# Mutating a minibinder against a HIT domain-containing protein

The target is a HIT domain-containing protein.

Target sequence: MSGASTSVKPGDGTEGGFSLDSRLAQDTAPVAALPLSTLLLMKDARFPWLILVPRRAGAVEILDLAPADRARLWAEISQCAEVLRAVTAPLKLNIGALGNIVRQLHIHIVARTEGDAAWPGPVWGSGAAVHYEDAALARLLAKLNAHFL

Starting minibinder: SSESLERLLFLLMELQQILREALRRDPAAAARLYLRRQRELFSFLFGSSSSSSSSSGSGFGFRSFESFSPSEQEEVREKLRELFEEFIKELEDQ

Folding the sequences together gives this model.
């Protein structure tokens, strides 16, 4: 980890004290840990939906990250987005940081298709999650896992 | 640490064989097995939650993935890639 970076803001460039929000952990399956962020798959079969969580204690917004970490976050978002697109072949992606209840900084990367459960609106707040069947979840996780080796 | 690597590769080979056998008998059971083992593999590969409970947990005989050399890590990645690719192919052939 780049423990040498410093910042005048919360999230001082270290992983010290970081713990994944319990609601995020409960609602997701782990996919990979990248140099800055933990990558999770939302357990909602309606959409292929990744969540990227920078491992910086106290970070609520992107601006809470040190400048070097912001640049790294962008690179990791791009990497994860490329993987999700390759695995799921969507019409397009939606990318955002919109969580209010879960204050911990997390970036959504969602594969969208015409006619999906929320089309053409955003997925957040769009209804009840649909549980994956075990085989479908296993297939998607295995494909994602293979890309991050 | 070549002993730790050899034990890990052996365990991954055993997991691959167990998954292969499960897929032949009951693909749904194989998927459930994969989902359980996937969480353990994540803890091993990425270390954070597993290493904070290192005095317990399923990885008693293993150091974290990060403690392996780059070449050792690549051997593990190759075995995992093979395991994932085979599992995906067989599960899709249902």

Every structure and binding effect described here is a computed prediction, and none has been measured.

## Phenylalanine in place of Leu91

Does the binder's third helix gain from an aromatic ring here? The mutation is predicted to be deleterious. Leu91 rests against the target's Ala135 and Arg139, and phenylalanine reaches the same partners. The ring adds bulk without finding anything new, which may make it a less comfortable fit. The starting design remains the parent, on which the next candidate is built.

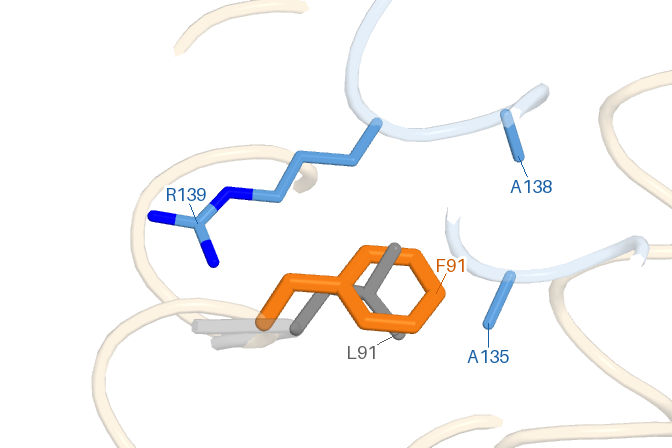
Phenylalanine in place of Leu91 beside target Ala135, Ala138 and Arg139, with the old side chain gray, the new one orange and the target's residues blue. In every panel, a dashed line is a polar contact in that particular model; the text follows the consensus of the predictions, so the two can differ.

## Aspartate in place of Glu92

What happens when the neighboring acid is shortened? The calculation favors it. Glu92 lies against the target's Arg139 but forms its salt bridge with Lys143. Aspartate pairs with Arg139 instead, and the binder's Gln38 picks up packing against target Asn145. The shorter, less flexible side chain may hold its carboxylate in a better spot for the arginine. This candidate becomes the parent.

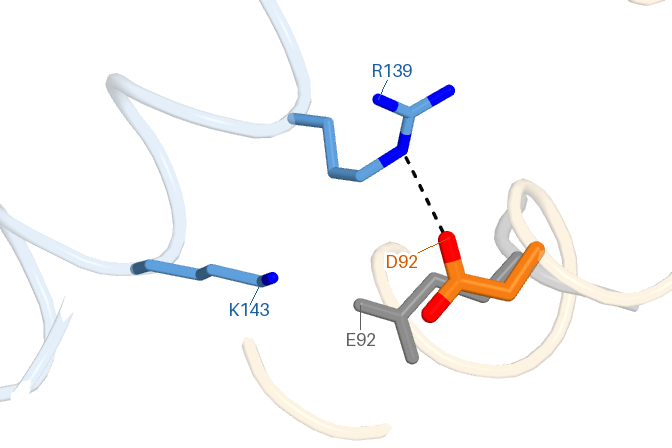
Aspartate in place of Glu92, with target Arg139 and Lys143.

## Tyrosine in place of Phe42, phenylalanine in place of Leu45, alanine in place of Arg77, valine in place of Phe87

Can the binder trade larger side chains on its second helix for smaller ones on its third? This candidate is a far poorer predicted binder, and the parent stays.

Tyr42 still covers the target's Pro30, Val31 and Ala32. Phe45 settles on target Leu149, which Leu45 only grazed, but Ala77 nearly lets go of that residue. Val87 touches target Ala142 where Phe87 touched Ala138, and the binder's Gln38 loses its packing on Asn145. Shrinking positions 77 and 87 could leave gaps, though no mutation can be blamed individually.

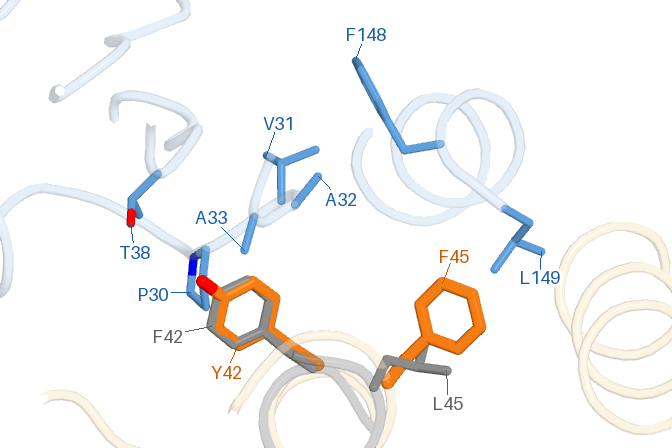
Tyrosine in place of Phe42 and phenylalanine in place of Leu45, with target Pro30 to Ala33, Thr38, Phe148 and Leu149.

## Leucine in place of Phe42, phenylalanine in place of Leu80

Is a ring as useful on the binder's third helix as on its second? The exchange is strongly disfavored by the calculation and is dropped. Leu42 keeps the target's Pro30 and Val31 but falls short of Ala32, while Phe80 meets target Leu149 just as leucine did. The binder's Gln38 again loses its packing on Asn145. Thinner coverage of the target's strand or crowding near Leu149 could be responsible, and this pair cannot separate them.

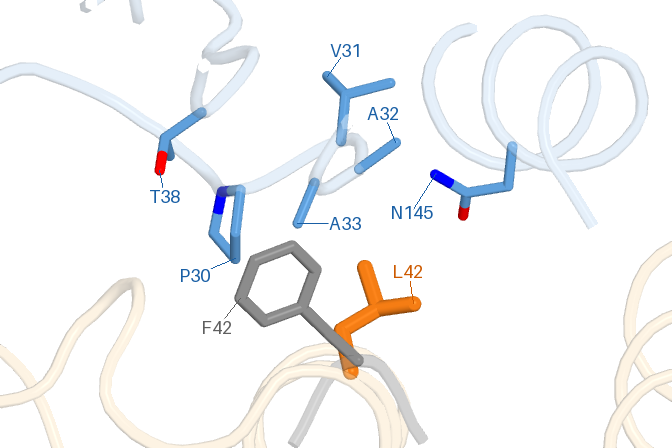
Leucine in place of Phe42, with target Pro30 to Ala33, Thr38 and Asn145.

## Asparagine in place of Arg32, lysine in place of Leu35, threonine in place of Gln38, tyrosine in place of Leu80

How does the binder respond to polar groups at these positions? The set is predicted to be severely deleterious, so the parent is kept.

The candidate cannot be placed reliably on the target, leaving only the parent's contacts as a guide. There, Arg32 leans on target Asp134, Leu35 nestles against Asp134, Leu137 and Ala138, and Leu80 meets Leu149. Gln38 hydrogen-bonds to both the Pro30 backbone and Asn145, linking a target strand to a target helix. Threonine is probably too short for that span, and lysine would bring charge into a largely nonpolar patch.

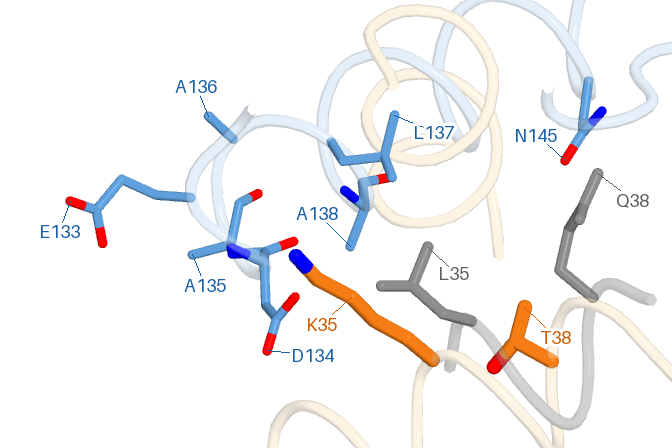
Lysine in place of Leu35 and threonine in place of Gln38, overlaid on the parent's pose, with target Glu133 to Ala138 and Asn145.

## Leucine in place of Ile88, lysine in place of Leu91

Will the binder's third helix accept a rearranged branch and a positive charge? The calculation strongly disfavors the pair, and neither is kept. Leu88 preserves isoleucine's contacts with the target's Ala142 and Lys143. Lys91, however, swaps leucine's packing for a positive charge close to target Arg139. The binder's Asp92 loses its salt bridge to that arginine, and Gln38 its packing on Asn145. Repulsion is a plausible cause, although the lysine is not tested alone.

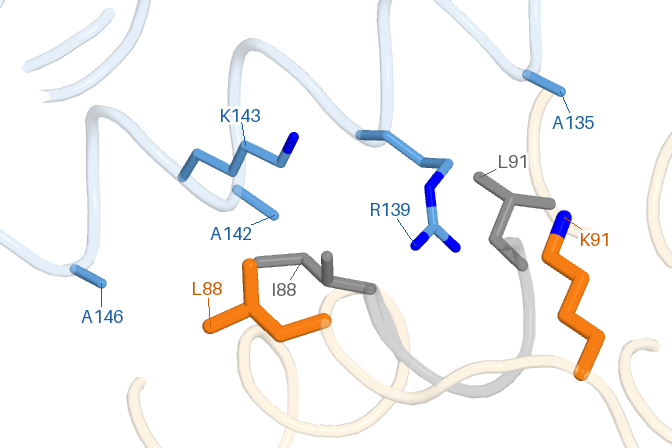
Leucine in place of Ile88 and lysine in place of Leu91, with target Ala135, Arg139, Ala142, Lys143 and Ala146.

## Serine in place of Arg32, phenylalanine in place of Tyr34, serine in place of Leu35, glutamine in place of Arg77

What follows from trimming these binder side chains? The result is a much poorer predicted binder, which is set aside.

No dependable binding arrangement emerges. In the parent, Tyr34 lies across the target's Ala138 and Ala142 and hydrogen-bonds to Asn145, a bond that phenylalanine's side chain cannot make. Serines at 32 and 35 would offer little surface to the target helix around Asp134, and glutamine shortens the side chain facing Leu149. These losses may well add up.

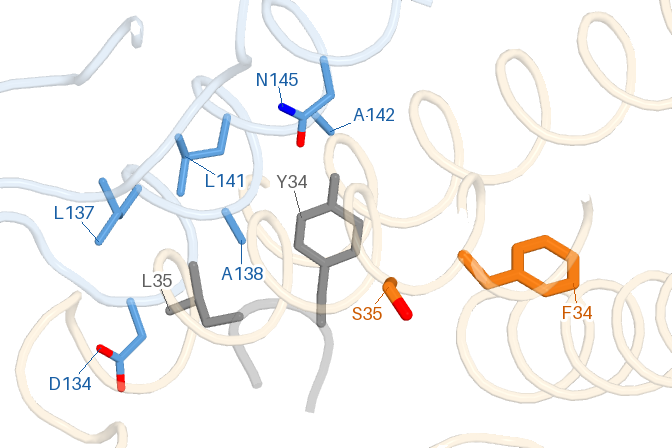
Phenylalanine in place of Tyr34 and serine in place of Leu35, superimposed on the parent's pose, with target Asp134, Leu137, Ala138, Leu141, Ala142 and Asn145.

## Serine in place of Leu35, aspartate in place of Gln38, tyrosine in place of Phe42, tryptophan in place of Asp92

Can the binder become more polar along its second helix and more aromatic on its third? The combination is predicted to be highly deleterious, and the parent stands.

Where this candidate would sit is uncertain, so any explanation is tentative. Aspartate lacks the amide hydrogen that Gln38 can donate to the target's Pro30 backbone, and tryptophan cannot form a salt bridge with target Arg139. Serine also removes most of Leu35's nonpolar surface, while tyrosine adds a hydroxyl to the ring covering target Pro30 to Ala32.

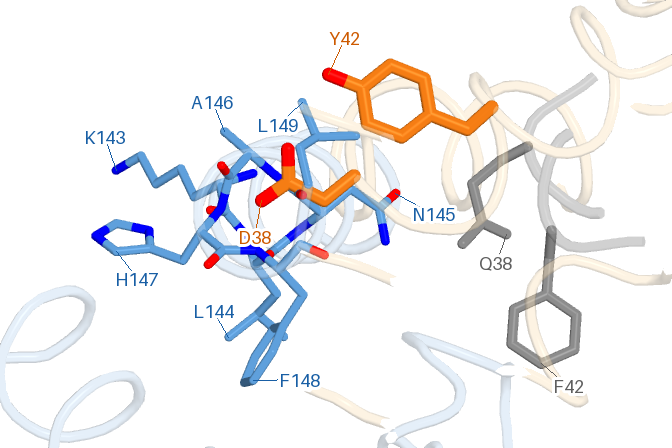
Tyrosine in place of Phe42 and aspartate in place of Gln38, laid onto the parent's pose, with target Lys143 to Leu149.

## Proline in place of Tyr34, tryptophan in place of Phe46, glutamate in place of Arg77, isoleucine in place of Leu91

How do new shapes and a reversed charge affect the binder? They are heavily disfavored by the calculation and go no further.

The model finds no convincing position for this candidate. Proline tends to disrupt helices, and here it also removes Tyr34's packing and its hydrogen bond to target Asn145, making it a natural suspect. The effects of tryptophan near the target's Ala32 and Ala33, glutamate near Leu149 and isoleucine near Arg139 cannot be disentangled.

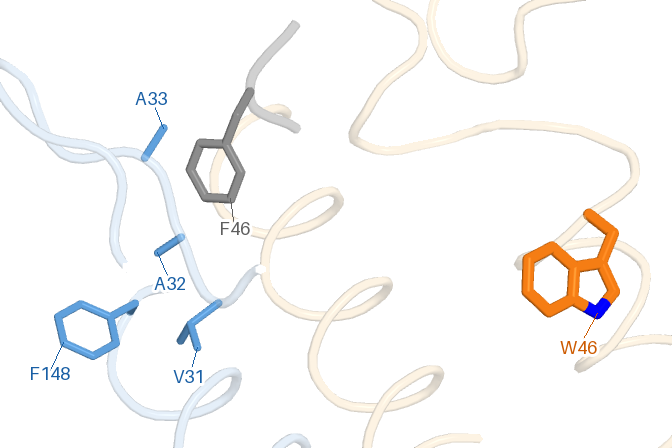
Tryptophan in place of Phe46, overlaid on the parent's pose, with target Val31, Ala32, Ala33 and Phe148.

## Phenylalanine in place of Leu91, alongside Asp92

Does this ring behave differently now that its neighbor in the binder is aspartate? It again gives a poorer predicted binder, so leucine stays. Both side chains touch the target's Ala135 and Arg139, and the contacts alone do not explain the difference. The same result in both backgrounds suggests that this spot suits a compact aliphatic side chain better than a rigid ring.

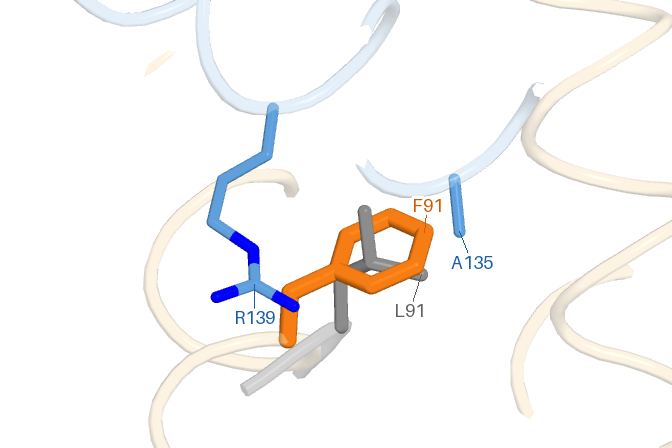
Phenylalanine in place of Leu91, with target Ala135 and Arg139.

## Glycine in place of Gln38, histidine in place of Arg77, tyrosine in place of Phe84, glutamate in place of Asp92

What if the binder loses a side chain on its second helix while its third is remodeled? The calculation strongly disfavors this candidate, leaving the parent unchanged.

Its placement is too uncertain to read contacts from. Glycine erases Gln38's side-chain hydrogen bonds and may loosen the helix. Tyrosine adds a hydroxyl where Phe84 fits against the target's Asn145, Ala146 and Leu149, and histidine offers less reach toward Leu149 than arginine. Glutamate reverses the earlier favorable mutation, which may contribute too.

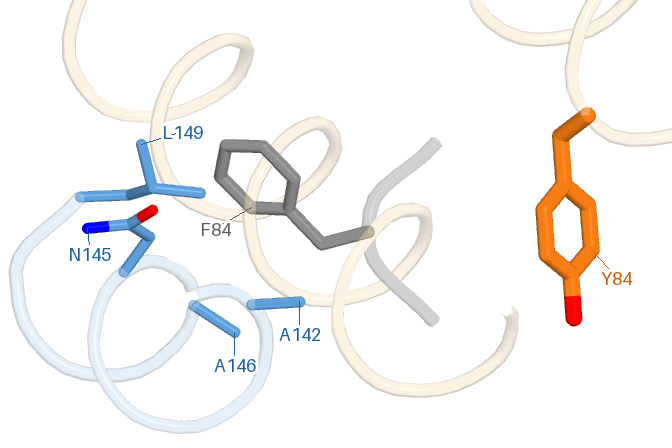
Tyrosine in place of Phe84, superimposed on the parent's pose, with target Ala142, Asn145, Ala146 and Leu149.

## Leucine in place of Ser49, lysine in place of Arg77

What comes of a nonpolar residue late in the binder's second helix, together with a different basic residue on the third? The pair is predicted to be beneficial, and both mutations enter the parent.

Ser49 has no lasting contact with the target, whereas leucine reaches Pro30. Lys77 maintains arginine's packing on target Leu149. Elsewhere, the binder's Arg32 gains a salt bridge with target Asp134, while Gln38 gives up its packing on Asn145. Added nonpolar coverage is an appealing explanation, but the credit belongs to the pair.

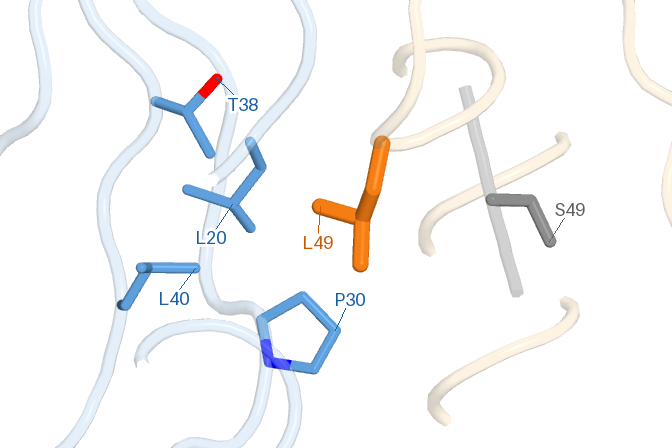
Leucine in place of Ser49, with the previous binder laid onto the new pose, beside target Leu20, Pro30, Thr38 and Leu40.

## Methionine in place of Arg39, valine in place of Ser51, tyrosine in place of Lys77, glutamate in place of Asp92

Does the binder profit from more hydrophobic side chains and a longer acid? This candidate is a far poorer predicted binder and is discarded.

It has no trustworthy bound structure. In the parent, Arg39 only brushes target Pro30 and the loop residue Ser51 only brushes target Phe18, so neither has much contact to lose. Tyrosine could fit awkwardly at target Leu149, and glutamate could disturb the pairing with Arg139, but the size of the decline remains unexplained.

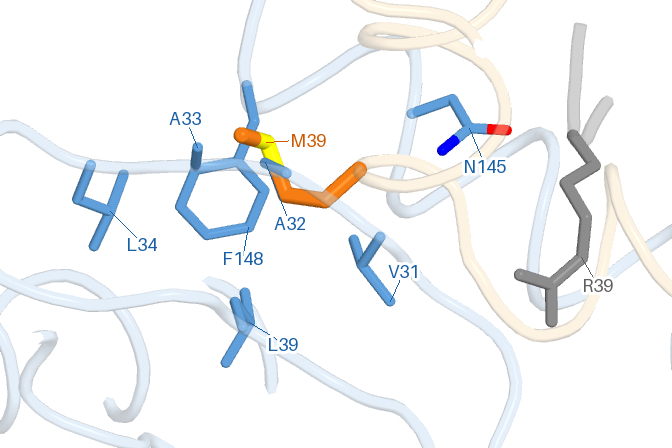
Methionine in place of Arg39, laid onto the parent's pose, with target Val31 to Leu34, Leu39, Asn145 and Phe148.

## Lysine in place of Arg24, tyrosine in place of Phe46, methionine in place of Ser50, methionine in place of Phe84

How do mutations spread over all the binder's helices fare? Together they are favored by the calculation, and this candidate becomes the parent.

Position 24, on the first helix, makes no steady target contact with either residue. Tyr46 retains the target's Ala32 and Ala33, and Met84 retains Asn145, Ala146 and Leu149. Met50 lies against target Thr38, where serine merely skimmed Ser19.

Unchanged binder residues adjust as well. Leu49 moves from target Pro30 to Ala33 and forms a backbone hydrogen bond with Arg55, while Arg81 hydrogen-bonds to the backbone of target Leu149. Flexible methionines may let the surfaces settle together more closely, though no mutation is isolated.

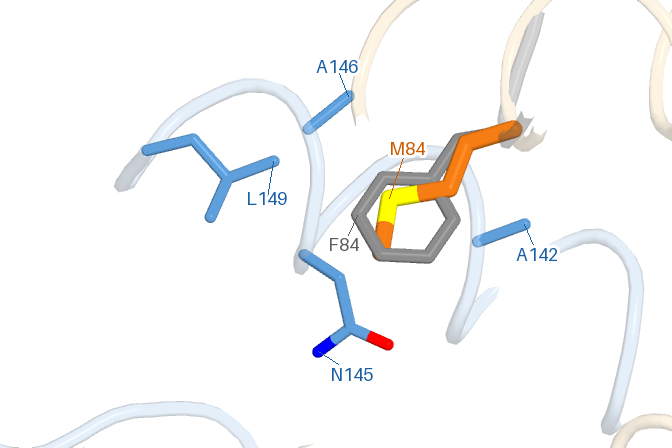
Methionine in place of Phe84, with target Ala142, Asn145, Ala146 and Leu149.

## Leucine in place of Phe42, arginine in place of Lys77

How does leucine at binder position 42 fare when paired with a return to arginine at 77? The pair is predicted to be neutral, and the parent is retained.

Leu42 again loses target Ala32, and Arg77 keeps Leu149. The binder's Arg39 and Met50 now press on target Pro30, perhaps compensating, while Leu49 trades its hydrogen bond with Arg55 for packing. Leucine is therefore tolerable at 42 in this setting. That casts some suspicion on Phe80 in the earlier pairing, although the parent has changed since then.

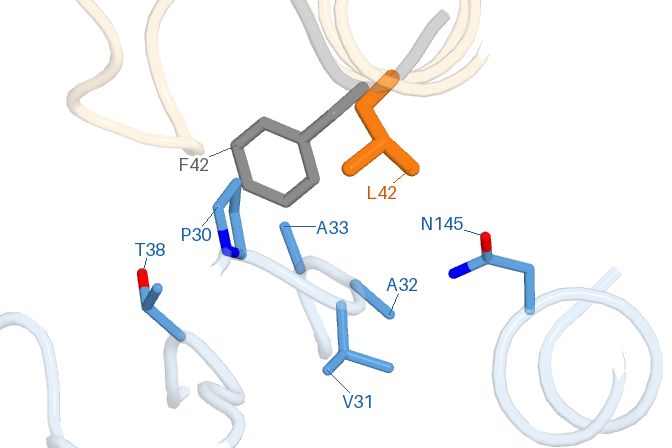
Leucine in place of Phe42, with target Pro30 to Ala33, Thr38 and Asn145.

## The resulting design

The best design carries Lys24, Tyr46, Leu49, Met50, Lys77, Met84 and Asp92. It is a far better predicted binder than the starting design, and its interface is modeled with confidence.

Final sequence: SSESLERLLFLLMELQQILREALKRDPAAAARLYLRRQRELFSFLYGSLMSSSSSSGSGFGFRSFESFSPSEQEEVKEKLRELMEEFIKELDDQ

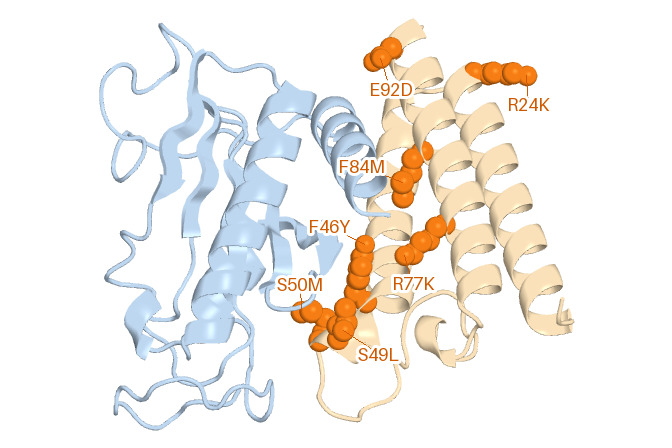
The final complex, with the target pale blue, the binder pale orange and the side chains that differ from the start as orange spheres.

## What this target wants from a binder

The predictions favor nonpolar coverage of the target's alanine-rich helix from Asp134 onward. The binder's Ala31, Tyr34, Leu35, Met84, Phe87, Ile88 and Leu91 supply it, with leucine preferred over phenylalanine at 91. At that helix's end, target Leu149 is met by the binder's Leu80 and the long basic side chains at 77 and 81.

Over the target's strands, the favored design places aromatic rings at binder positions 42 and 46, though leucine can serve at 42. Leu49 and Met50 extend the coverage to target Ala33 and Thr38.

Polar partners complete the modeled interface: the binder's Tyr34 and Gln38 for target Asn145, Gln38 also for the Pro30 backbone, Arg32 for Asp134, and Asp92 for Arg139. The preference for aspartate over glutamate at 92 rests on a mutation tested alone.

The calculations argue against positive charge at 91, proline at 34, small or charged residues at 35, loss of the Gln38 amide and aromatic rings at 80. These cautions come from combined mutations, so they apply less firmly to any single position.